# Editing a nanobody against a bacterial peroxiredoxin

The surface covered by this nanobody was a short strand and several neighbouring loops on a thioredoxin-dependent peroxiredoxin from an Ignavibacteriales bacterium. It mixed hydrophobic side chains with polar and charged ones. All structures and outcomes here are computed predictions, untested by experiment.

Target sequence: MIGMEVENFQLTDQFNNKFDLYENLQQDILLAFYPKDNSPVCTKQLVDYSLNQQELLKFGIKIVGINIEPVESHRSFCANNKIDYPVLSDPDKKVSKYFEAVNFINQNKRKLVLVGKDKKVKFERSSLPMFFVDTRQLLNDLRKTQLL

Starting nanobody: DVQLVESGGGLVQPGGSLRLSCAASGRTLSSYATGWFRQAPGKAREFVVAILSDGNTEDAVSLEGRFTISRDNAKNTVYLQINSLRPEDTAVYYCASEGYYDDDYDDVLEVFDYWGQGTLVTVSS

Predicted complex (target, then binder):
């Protein structure tokens, strides 16, 4: 998907607020697709991004989580783990399928997609379900590809 | 039917290098994750490295980059390059391809449903 101009989408976050991708592209947006709320691996991943959110913002990167679970699941998950960035509900899988973030049984994959302010995909990285890219590794990968 | 055939195993000296091959039929490997595993005598099968459909790779932290996976889409073949071989690398090496899985696994083995018969790598002491 690198270099592809992405279509706009609107989803609901854990606070029941609308998230519109194009309205948020005043910064680069890191879309963090993840398989399941409350899993140990997903929790470690999303908490790591929360703890390092200010470092990501220094590089003009705003993080947004996405999976197919309902708003109520995200509300509980984020409250219990102090995740304060938007975590979006994609129950019809439309956005997840568009970003190729589902396996062939239409379950969420672990995938990062960095959408630039120009609406183009700058970076993408999939992981096996039991692995994740933490903030340190993400920033190293972005430096190696000169996206910082 | 998905079939995976490993080759390239053999006897090597410590410090040497070896390239293993995994040729596939019955699926296009570029559409799935493909992994390498190994099983030393008396030990559990362990994850070595995988390549995902997008070309991204995941490796076992304990192996510290001595193992490199690559894919040749034209040959429908995945390779494992093993460098700086040590006696503890002696094992049967297995190629595996992604199966059907749910979204929350504790073990990487559960991602892979299709397995080759393995190829033996022996590193002399």
């Amino acid at each position: 998907m690198i270099g592809m101009e992405v279509e706009n989408f609107q989803l609901t976050d854990q606070f029941n607020n609308k998230f519109d991708l194009y309205e948020n592209l005043q910064q680069d947006i890191l879309l963090a697709f993840y398989p399941k709320d409350n899993s140990p691996v997903c929790t470690k991943q999303l908490v790591d991004y929360s703890l390092n959110q200010q470092e990501l913002l220094k590089f003009g990167i705003k993080i947004v989580g996405i999976n197919i679970e309902p708003v109520e699941s995200h509300r509980s998950f984020c409250a219990n783990n102090k995740i304060d960035y938007p975590v979006l509900s994609d129950p019809d899988k439309k956005v997840s399928k568009y970003f190729e973030a589902v396996n062939f049984i239409n379950q969420n994959k672990r995938k990062l997609v960095l959408v630039g302010k120009d609406k183009k995909v700058k970076f993408e990285r999939s992981s096996l379900p039991m692995f994740f890219v933490d903030t340190r590794q993400l920033l190293n990968d972005l430096r190696k590809t000169q996206l910082l | 039917d998905v079939q995976l055939v490993e080759s390239g195993g053999g006897l090597v000296q410590p410090g040497g290098s070896l390239r293993l091959s995994c040729a596939a039929s019955g699926r296009t490997l570029s559409s799935y994750a493909t992994g390498w595993f190994r099983q030393a005598p008396g030990k559990a099968r362990e994850f070595v490295v995988a390549i995902l459909s997008d070309g991204n790779t995941e490796d076992a932290v304990s192996l510290e980059g001595r193992f490199t996976i690559s894919r040749d889409n034209a040959k429908n073949t995945v390779y494992l390059q093993i460098n700086s071989l040590r006696p503890e690398d002696t094992a049967v090496y297995y190629c595996a391809s992604e199966g059907y899985y749910d979204d929350d696994y504790d073990d990487v083995l559960e991602v892979f449903d299709y397995w080759g018969q393995g190829t033996l790598v022996t590193v002399s002491s």

Numbering runs sequentially along each chain, without an antibody scheme. Of the nanobody's binding loops, CDR1 touched target Phe104 and CDR2 lay along target Arg125 to Leu128. CDR3 reached target Ser39, Phe104, Ile105 and Leu128 to Met130. Each variant was made from and compared with the template, meaning the best design so far.

## D54E and V108I

The pairing of D54E in CDR2 with V108I in CDR3 was predicted to be harmless but no improvement, so the template stayed. Glu54 gained a salt bridge to target Lys111, but lost Asp54's hydrogen bond to the target's Ser126 backbone and approached its like-charged Glu124. Binder position 108 traded target Met130 for Leu128. Gains and losses may have cancelled.

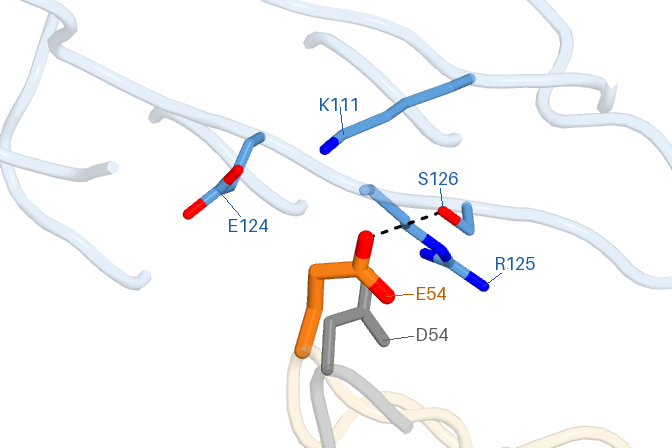
D54E is shown with the old side chain gray, the new one orange, and target Lys111, Glu124, Arg125 and Ser126 blue. Throughout, dashed lines are the polar contacts of just the one model drawn; the text counts only contacts that most of the models share.

## A33F and E58K

A33F in CDR1 and E58K in CDR2 were expected to hurt badly. Ala33 had grazed target Leu128, while Glu58 had hydrogen-bonded to target Ser127. The variant could not be placed reliably, so crowding by phenylalanine and the charge reversal were only possible causes.

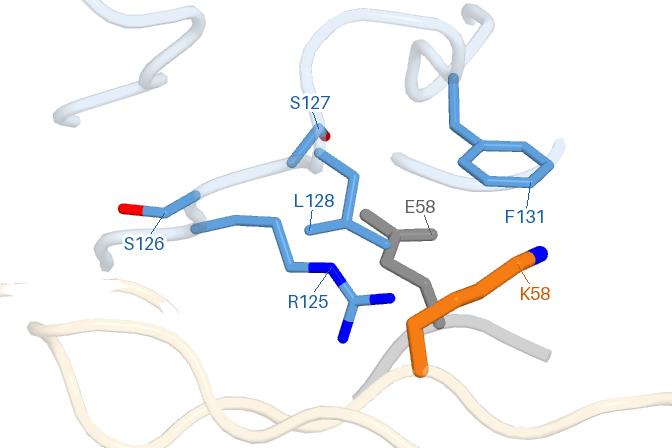
E58K appears beside target Ser127, Leu128 and Phe131.

## Y100W and V111K

Within CDR3, Y100W plus V111K was predicted to be very harmful. Tyr100 had rested on target Phe104 and Ile105, and Val111 on target Pro129 and Met130. No dependable complex emerged. Either a larger ring or a charge may have disrupted these hydrophobic contacts.

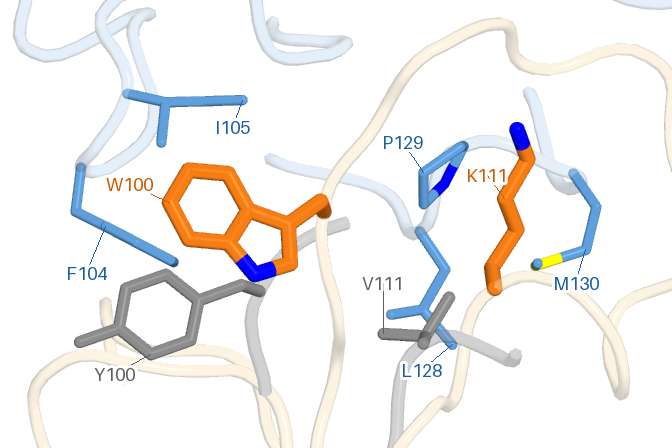
Y100W and V111K are drawn with target Phe104, Ile105, Pro129 and Met130.

## Y100M and D104N

The CDR3 edits Y100M and D104N were expected neither to help nor to hurt, and were not kept. Met100 preserved the tyrosine's contacts with target Phe104 and Ile105, suggesting that a ring was not essential there. Asn104 gave up the aspartate's contact with target Ser39 and only brushed Lys36.

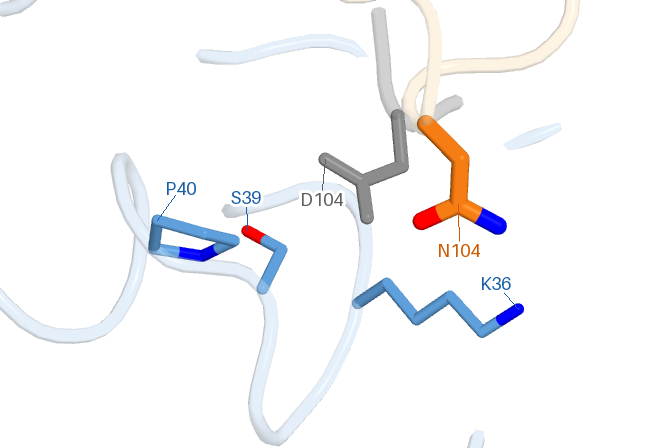
D104N is shown near target Lys36, Ser39 and Pro40.

## L52M and Y101E

Combining L52M in CDR2 with Y101E in CDR3 was predicted to be severely harmful. Leu52 had fitted against target Ser126 to Leu128, and Tyr101 against target Pro129. The new arrangement was too uncertain to interpret, though leucine's branched shape or tyrosine's flat ring may have been needed.

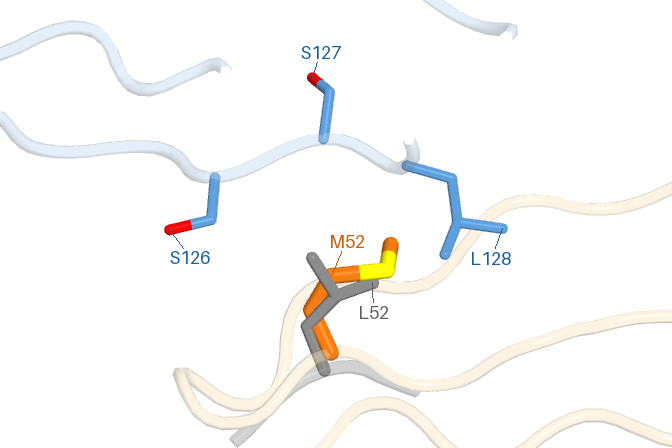
L52M appears with target Ser126, Ser127 and Leu128.

## N56H and E58N

N56H and E58N, both in CDR2, were predicted to be helpful, and this variant became the template. His56 kept the contact with target Arg125 and added a hydrogen bond to the target's Glu124 backbone. Asn58 replaced glutamate's bond to target Ser127 with one to the Leu128 backbone, and binder Phe47 and Ala50 also settled against that leucine. Backbone groups move less than most side chains, so these bonds may have anchored CDR2, although neither edit was tested alone.

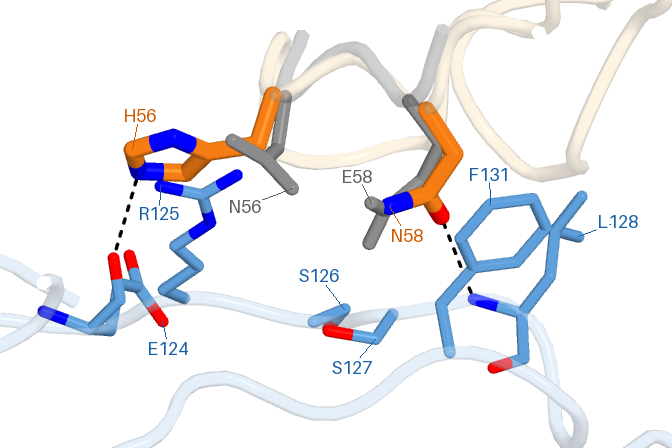
E58N and N56H are drawn along target Glu124 to Leu128 and Phe131.

## G99V and D107K

On the new template, G99V and D107K in CDR3 were expected to hurt greatly. Gly99 had scarcely reached target Phe104, and Asp107 had only skimmed target Met130. Such light contacts did not explain why the variant lacked a credible placement. Glycine can adopt backbone angles that valine cannot, so loop shape may have mattered.

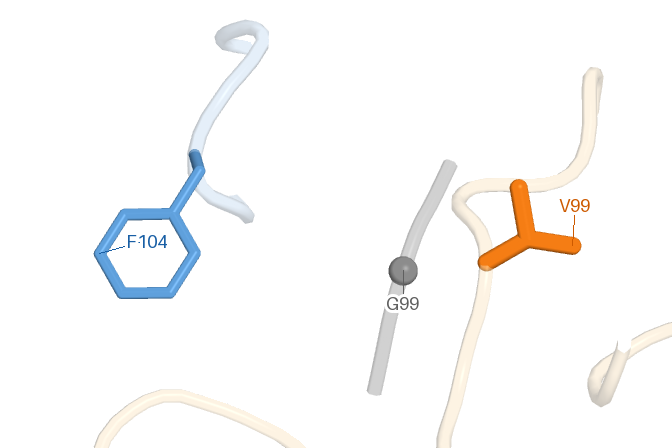
G99V is shown beside target Phe104.

## Y32Q and L52A

Y32Q in CDR1 together with L52A in CDR2 was predicted to be highly harmful. The edits removed the ring that had met target Phe104 and most of the side chain that had covered target Ser126 to Leu128. Lost hydrophobic packing was a plausible cause, but there was no trustworthy structure to confirm it.

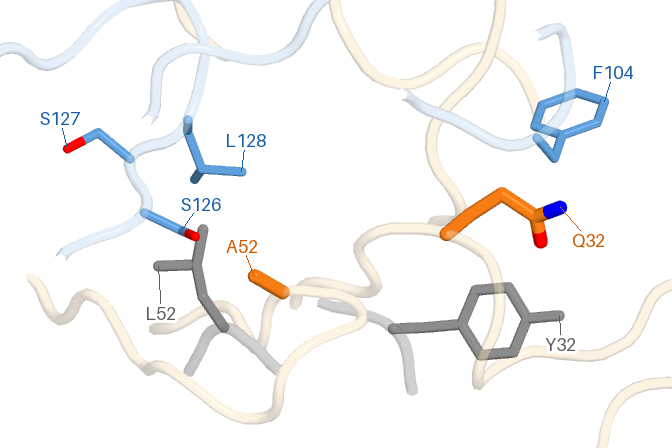
L52A and Y32Q appear with target Phe104 and Ser126 to Leu128.

## H56Y and G99Y

A variant with H56Y in CDR2 and G99Y in CDR3 was expected to hurt considerably. Tyr56 retained histidine's interactions with target Glu124 and Arg125, while binder position 99 swapped a faint contact with target Phe104 for one with Asn103. The contacts left the drop unexplained, but glycine had again been replaced.

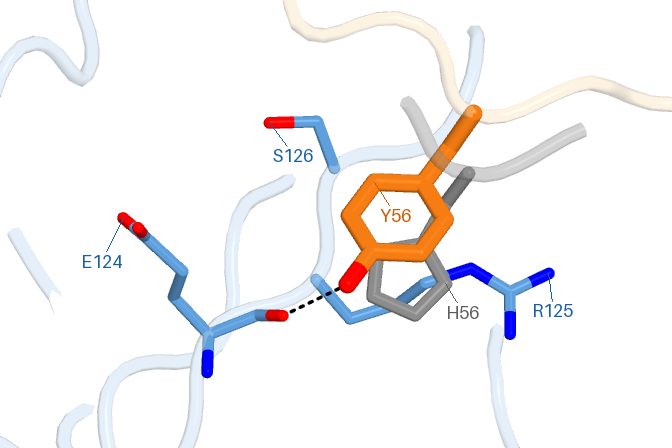
H56Y is drawn near target Glu124, Arg125 and Ser126.

## Y32F and D54N

Y32F in CDR1 and D54N in CDR2 were predicted to be harmful. Phe32 still lay against target Phe104. Asn54 kept a hydrogen bond to target Ser126 but lost the one to its backbone, which binder His56 now bonded instead. Binder Ala50 and Tyr101 also lost contacts, so these conservative edits may have shifted the wider fit.

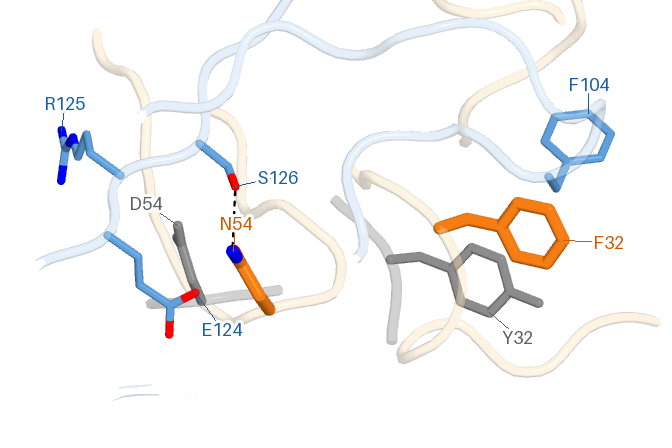
D54N and Y32F are shown with target Phe104 and Glu124 to Ser126.

## D103E and Y105T

The CDR3 pair D103E and Y105T was expected to help and was carried forward. Asp103 had formed a salt bridge with target Lys36. Glu103 instead lay against target Pro35, Asn103 and Lys109, with a backbone hydrogen bond to target Gln107. Thr105 kept tyrosine's contact with target Pro129.

Elsewhere, binder Glu98 and Tyr100 gained contact with target Phe104, and binder Asp102 bonded to target Gln107. Although CDR2 lost some packing, the longer acid and the smaller threonine together seemed to seat CDR3 more fully.

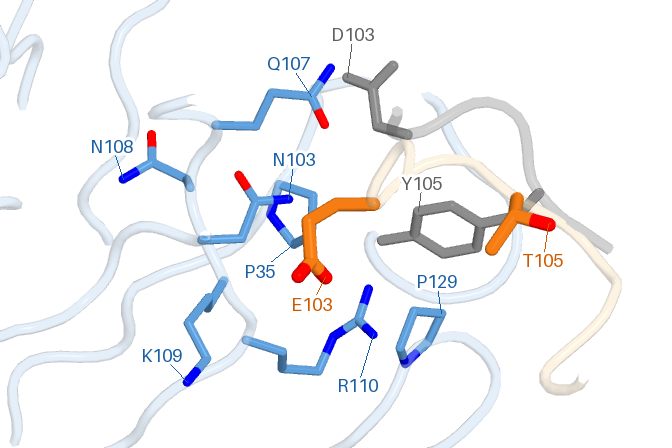
D103E and Y105T appear with target Pro35, Asn103, Gln107, Lys109 and Pro129.

## G99I and D104E

Introducing G99I and D104E into CDR3 was predicted to be very harmful. Glu104 kept the salt bridge that Asp104 made with target Lys36 in this template, and Ile99, like glycine, hardly met target Phe104. However, binder Leu52, Tyr100 and Asp102 lost their respective contacts with target Leu128, Phe104 and Gln107. Bulk at position 99 may have distorted the loop.

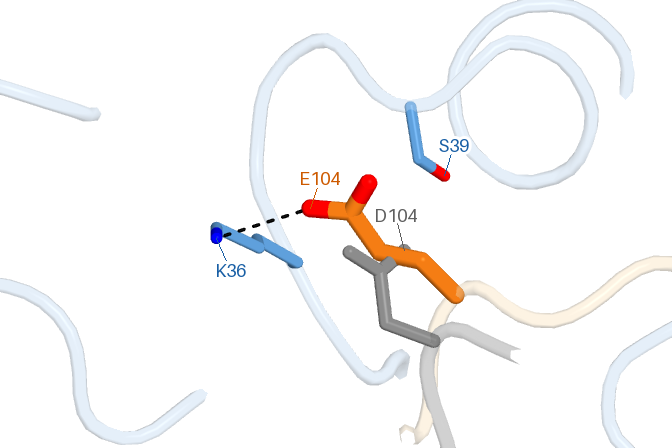
D104E is drawn beside target Lys36 and Ser39.

## D59N and E103D

D59N in CDR2, with the reversal E103D in CDR3, was expected to hurt badly. Binder position 59 remained at the fringe of target Phe131. Asp103 still met target Pro35 and Lys109 and bonded to target Asn103, but both it and binder Asp102 lost their hydrogen bonds to target Gln107. Glutamate's extra length may have supported that network.

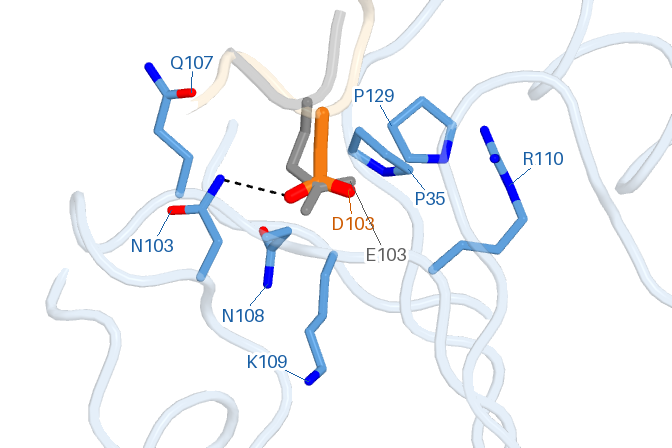
E103D is shown among target Pro35, Asn103, Gln107 and Lys109.

## T105N and F112A

Together, T105N and F112A in CDR3 were predicted to be severely harmful. Thr105 had touched target Pro129, and Phe112 target Leu128. No reliable binding arrangement was found, perhaps because both edits removed nonpolar surface next to a hydrophobic loop.

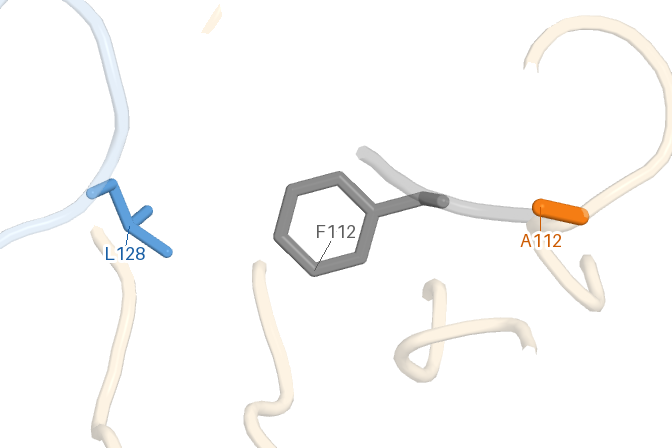
F112A appears near target Leu128, with the variant laid onto the earlier design's pose.

## N58E and Y100P

The CDR2 reversal N58E, paired with Y100P in CDR3, was expected to hurt. Glu58 touched target Leu128 and Phe131 but lacked asparagine's bond to the Leu128 backbone. This made chemical sense, since an amide can donate a hydrogen bond and a carboxylate cannot. Pro100 kept target Phe104 but lost Ile105, so either edit could have contributed.

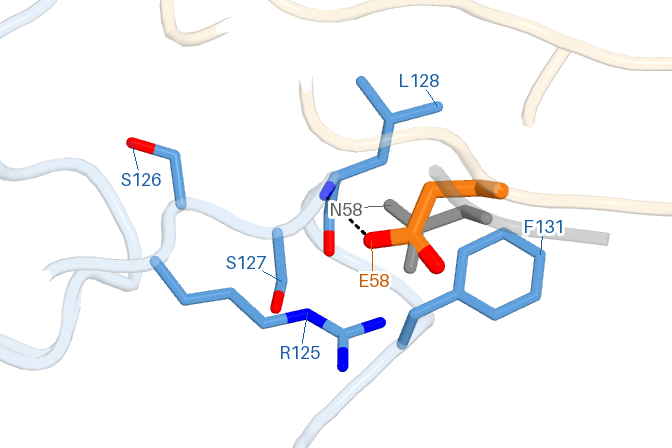
N58E is drawn with target Ser127, Leu128 and Phe131.

## D104L and V108L

Placing leucines in CDR3 through D104L and V108L was predicted to be helpful, and both entered the template. Leu104 lay against target Lys36 in place of the salt bridge, a reasonable match because lysine has a long hydrocarbon stem. Leu108 reached target Met130 and Phe131, whereas valine had met Leu128. The added hydrophobic contact may have outweighed the lost charge pairing.

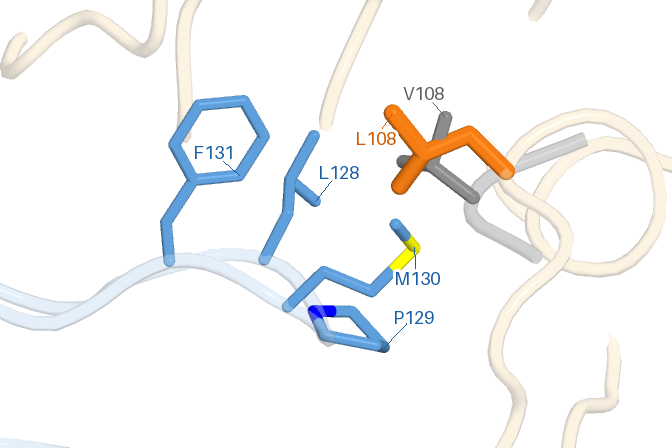
V108L is shown beside target Leu128, Pro129, Met130 and Phe131.

## D59P and F112Y

D59P in CDR2 plus F112Y in CDR3 was predicted to be harmful. Before and after, these positions only grazed target Phe131 and Leu128, respectively, which explained little. Binder His56 lost contact with target Phe123, possibly reflecting a shift in CDR2.

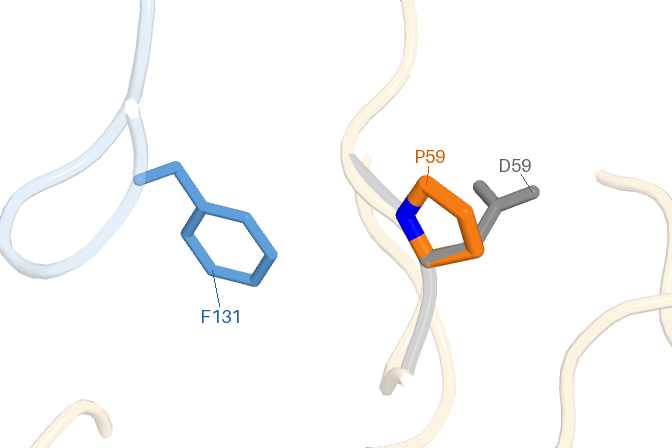
D59P appears next to target Phe131.

## L104H and L108K

Changing CDR3 with L104H and L108K was expected to hurt. His104 kept target Lys36 and added Pro35, while Lys108 kept target Phe131 but lost Met130. Binder Glu103 also stopped packing against target Asn103. A charge probably suited the hydrophobic patch less well than leucine, though histidine's share was unresolved.

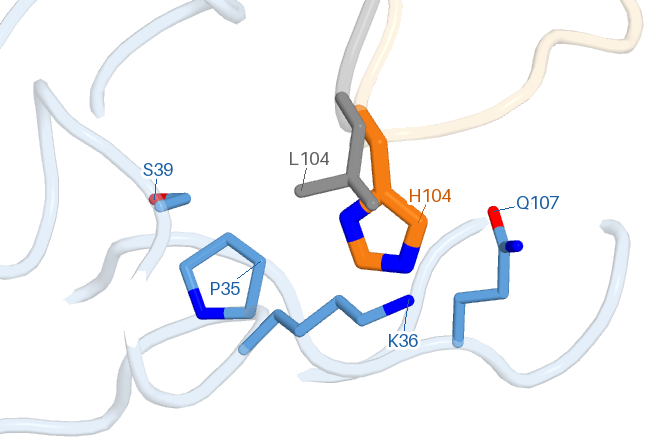
L104H is drawn with target Pro35, Lys36, Ser39 and Gln107.

## The final design

The best design came from the D104L and V108L variant and also carried N56H, E58N, D103E and Y105T. Together these edits were predicted to be very helpful relative to the start, and the interface was modelled with confidence.

Final nanobody: DVQLVESGGGLVQPGGSLRLSCAASGRTLSSYATGWFRQAPGKAREFVVAILSDGHTNDAVSLEGRFTISRDNAKNTVYLQINSLRPEDTAVYYCASEGYYDELTDDLLEVFDYWGQGTLVTVSS

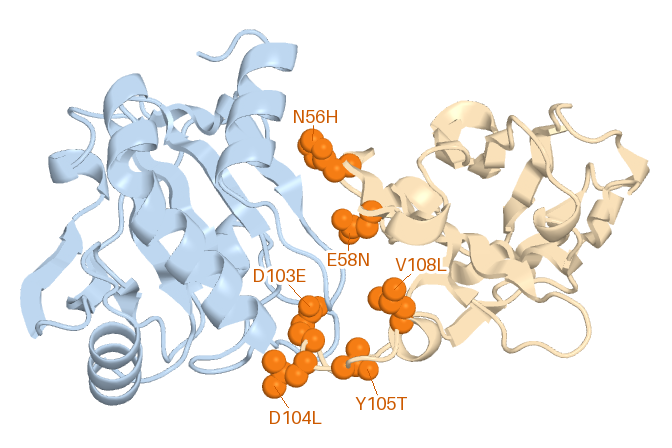
The whole final complex shows the target in pale blue, the binder in pale orange, and side chains that differ from the start as orange spheres.

## What this target wants from a binder

Because edits came in pairs, preferences at single positions remain inferences. Along target Glu124 to Leu128, the predictions favored CDR2 side chains that could hydrogen-bond to backbone: Asp54, His56 and Asn58, with Leu52 packed alongside.

They also favored nonpolar cover for two patches. Target Phe104 and Ile105 suited an aromatic residue at binder position 32 and tyrosine or methionine at 100. Target Leu128 to Phe131 was covered by binder Phe47, Tyr101, Thr105, Leu108 and Val111. Near target Gln107 and Lys36, the preferred binder residues were glutamate at 103 and leucine at 104.

The predictions argued against replacing binder Gly99, Leu52 or Phe112, and against introducing charges at binder positions 58, 101, 108 or 111, beside the target's hydrophobic loop. Overall, they favored backbone hydrogen bonds and close packing over salt bridges.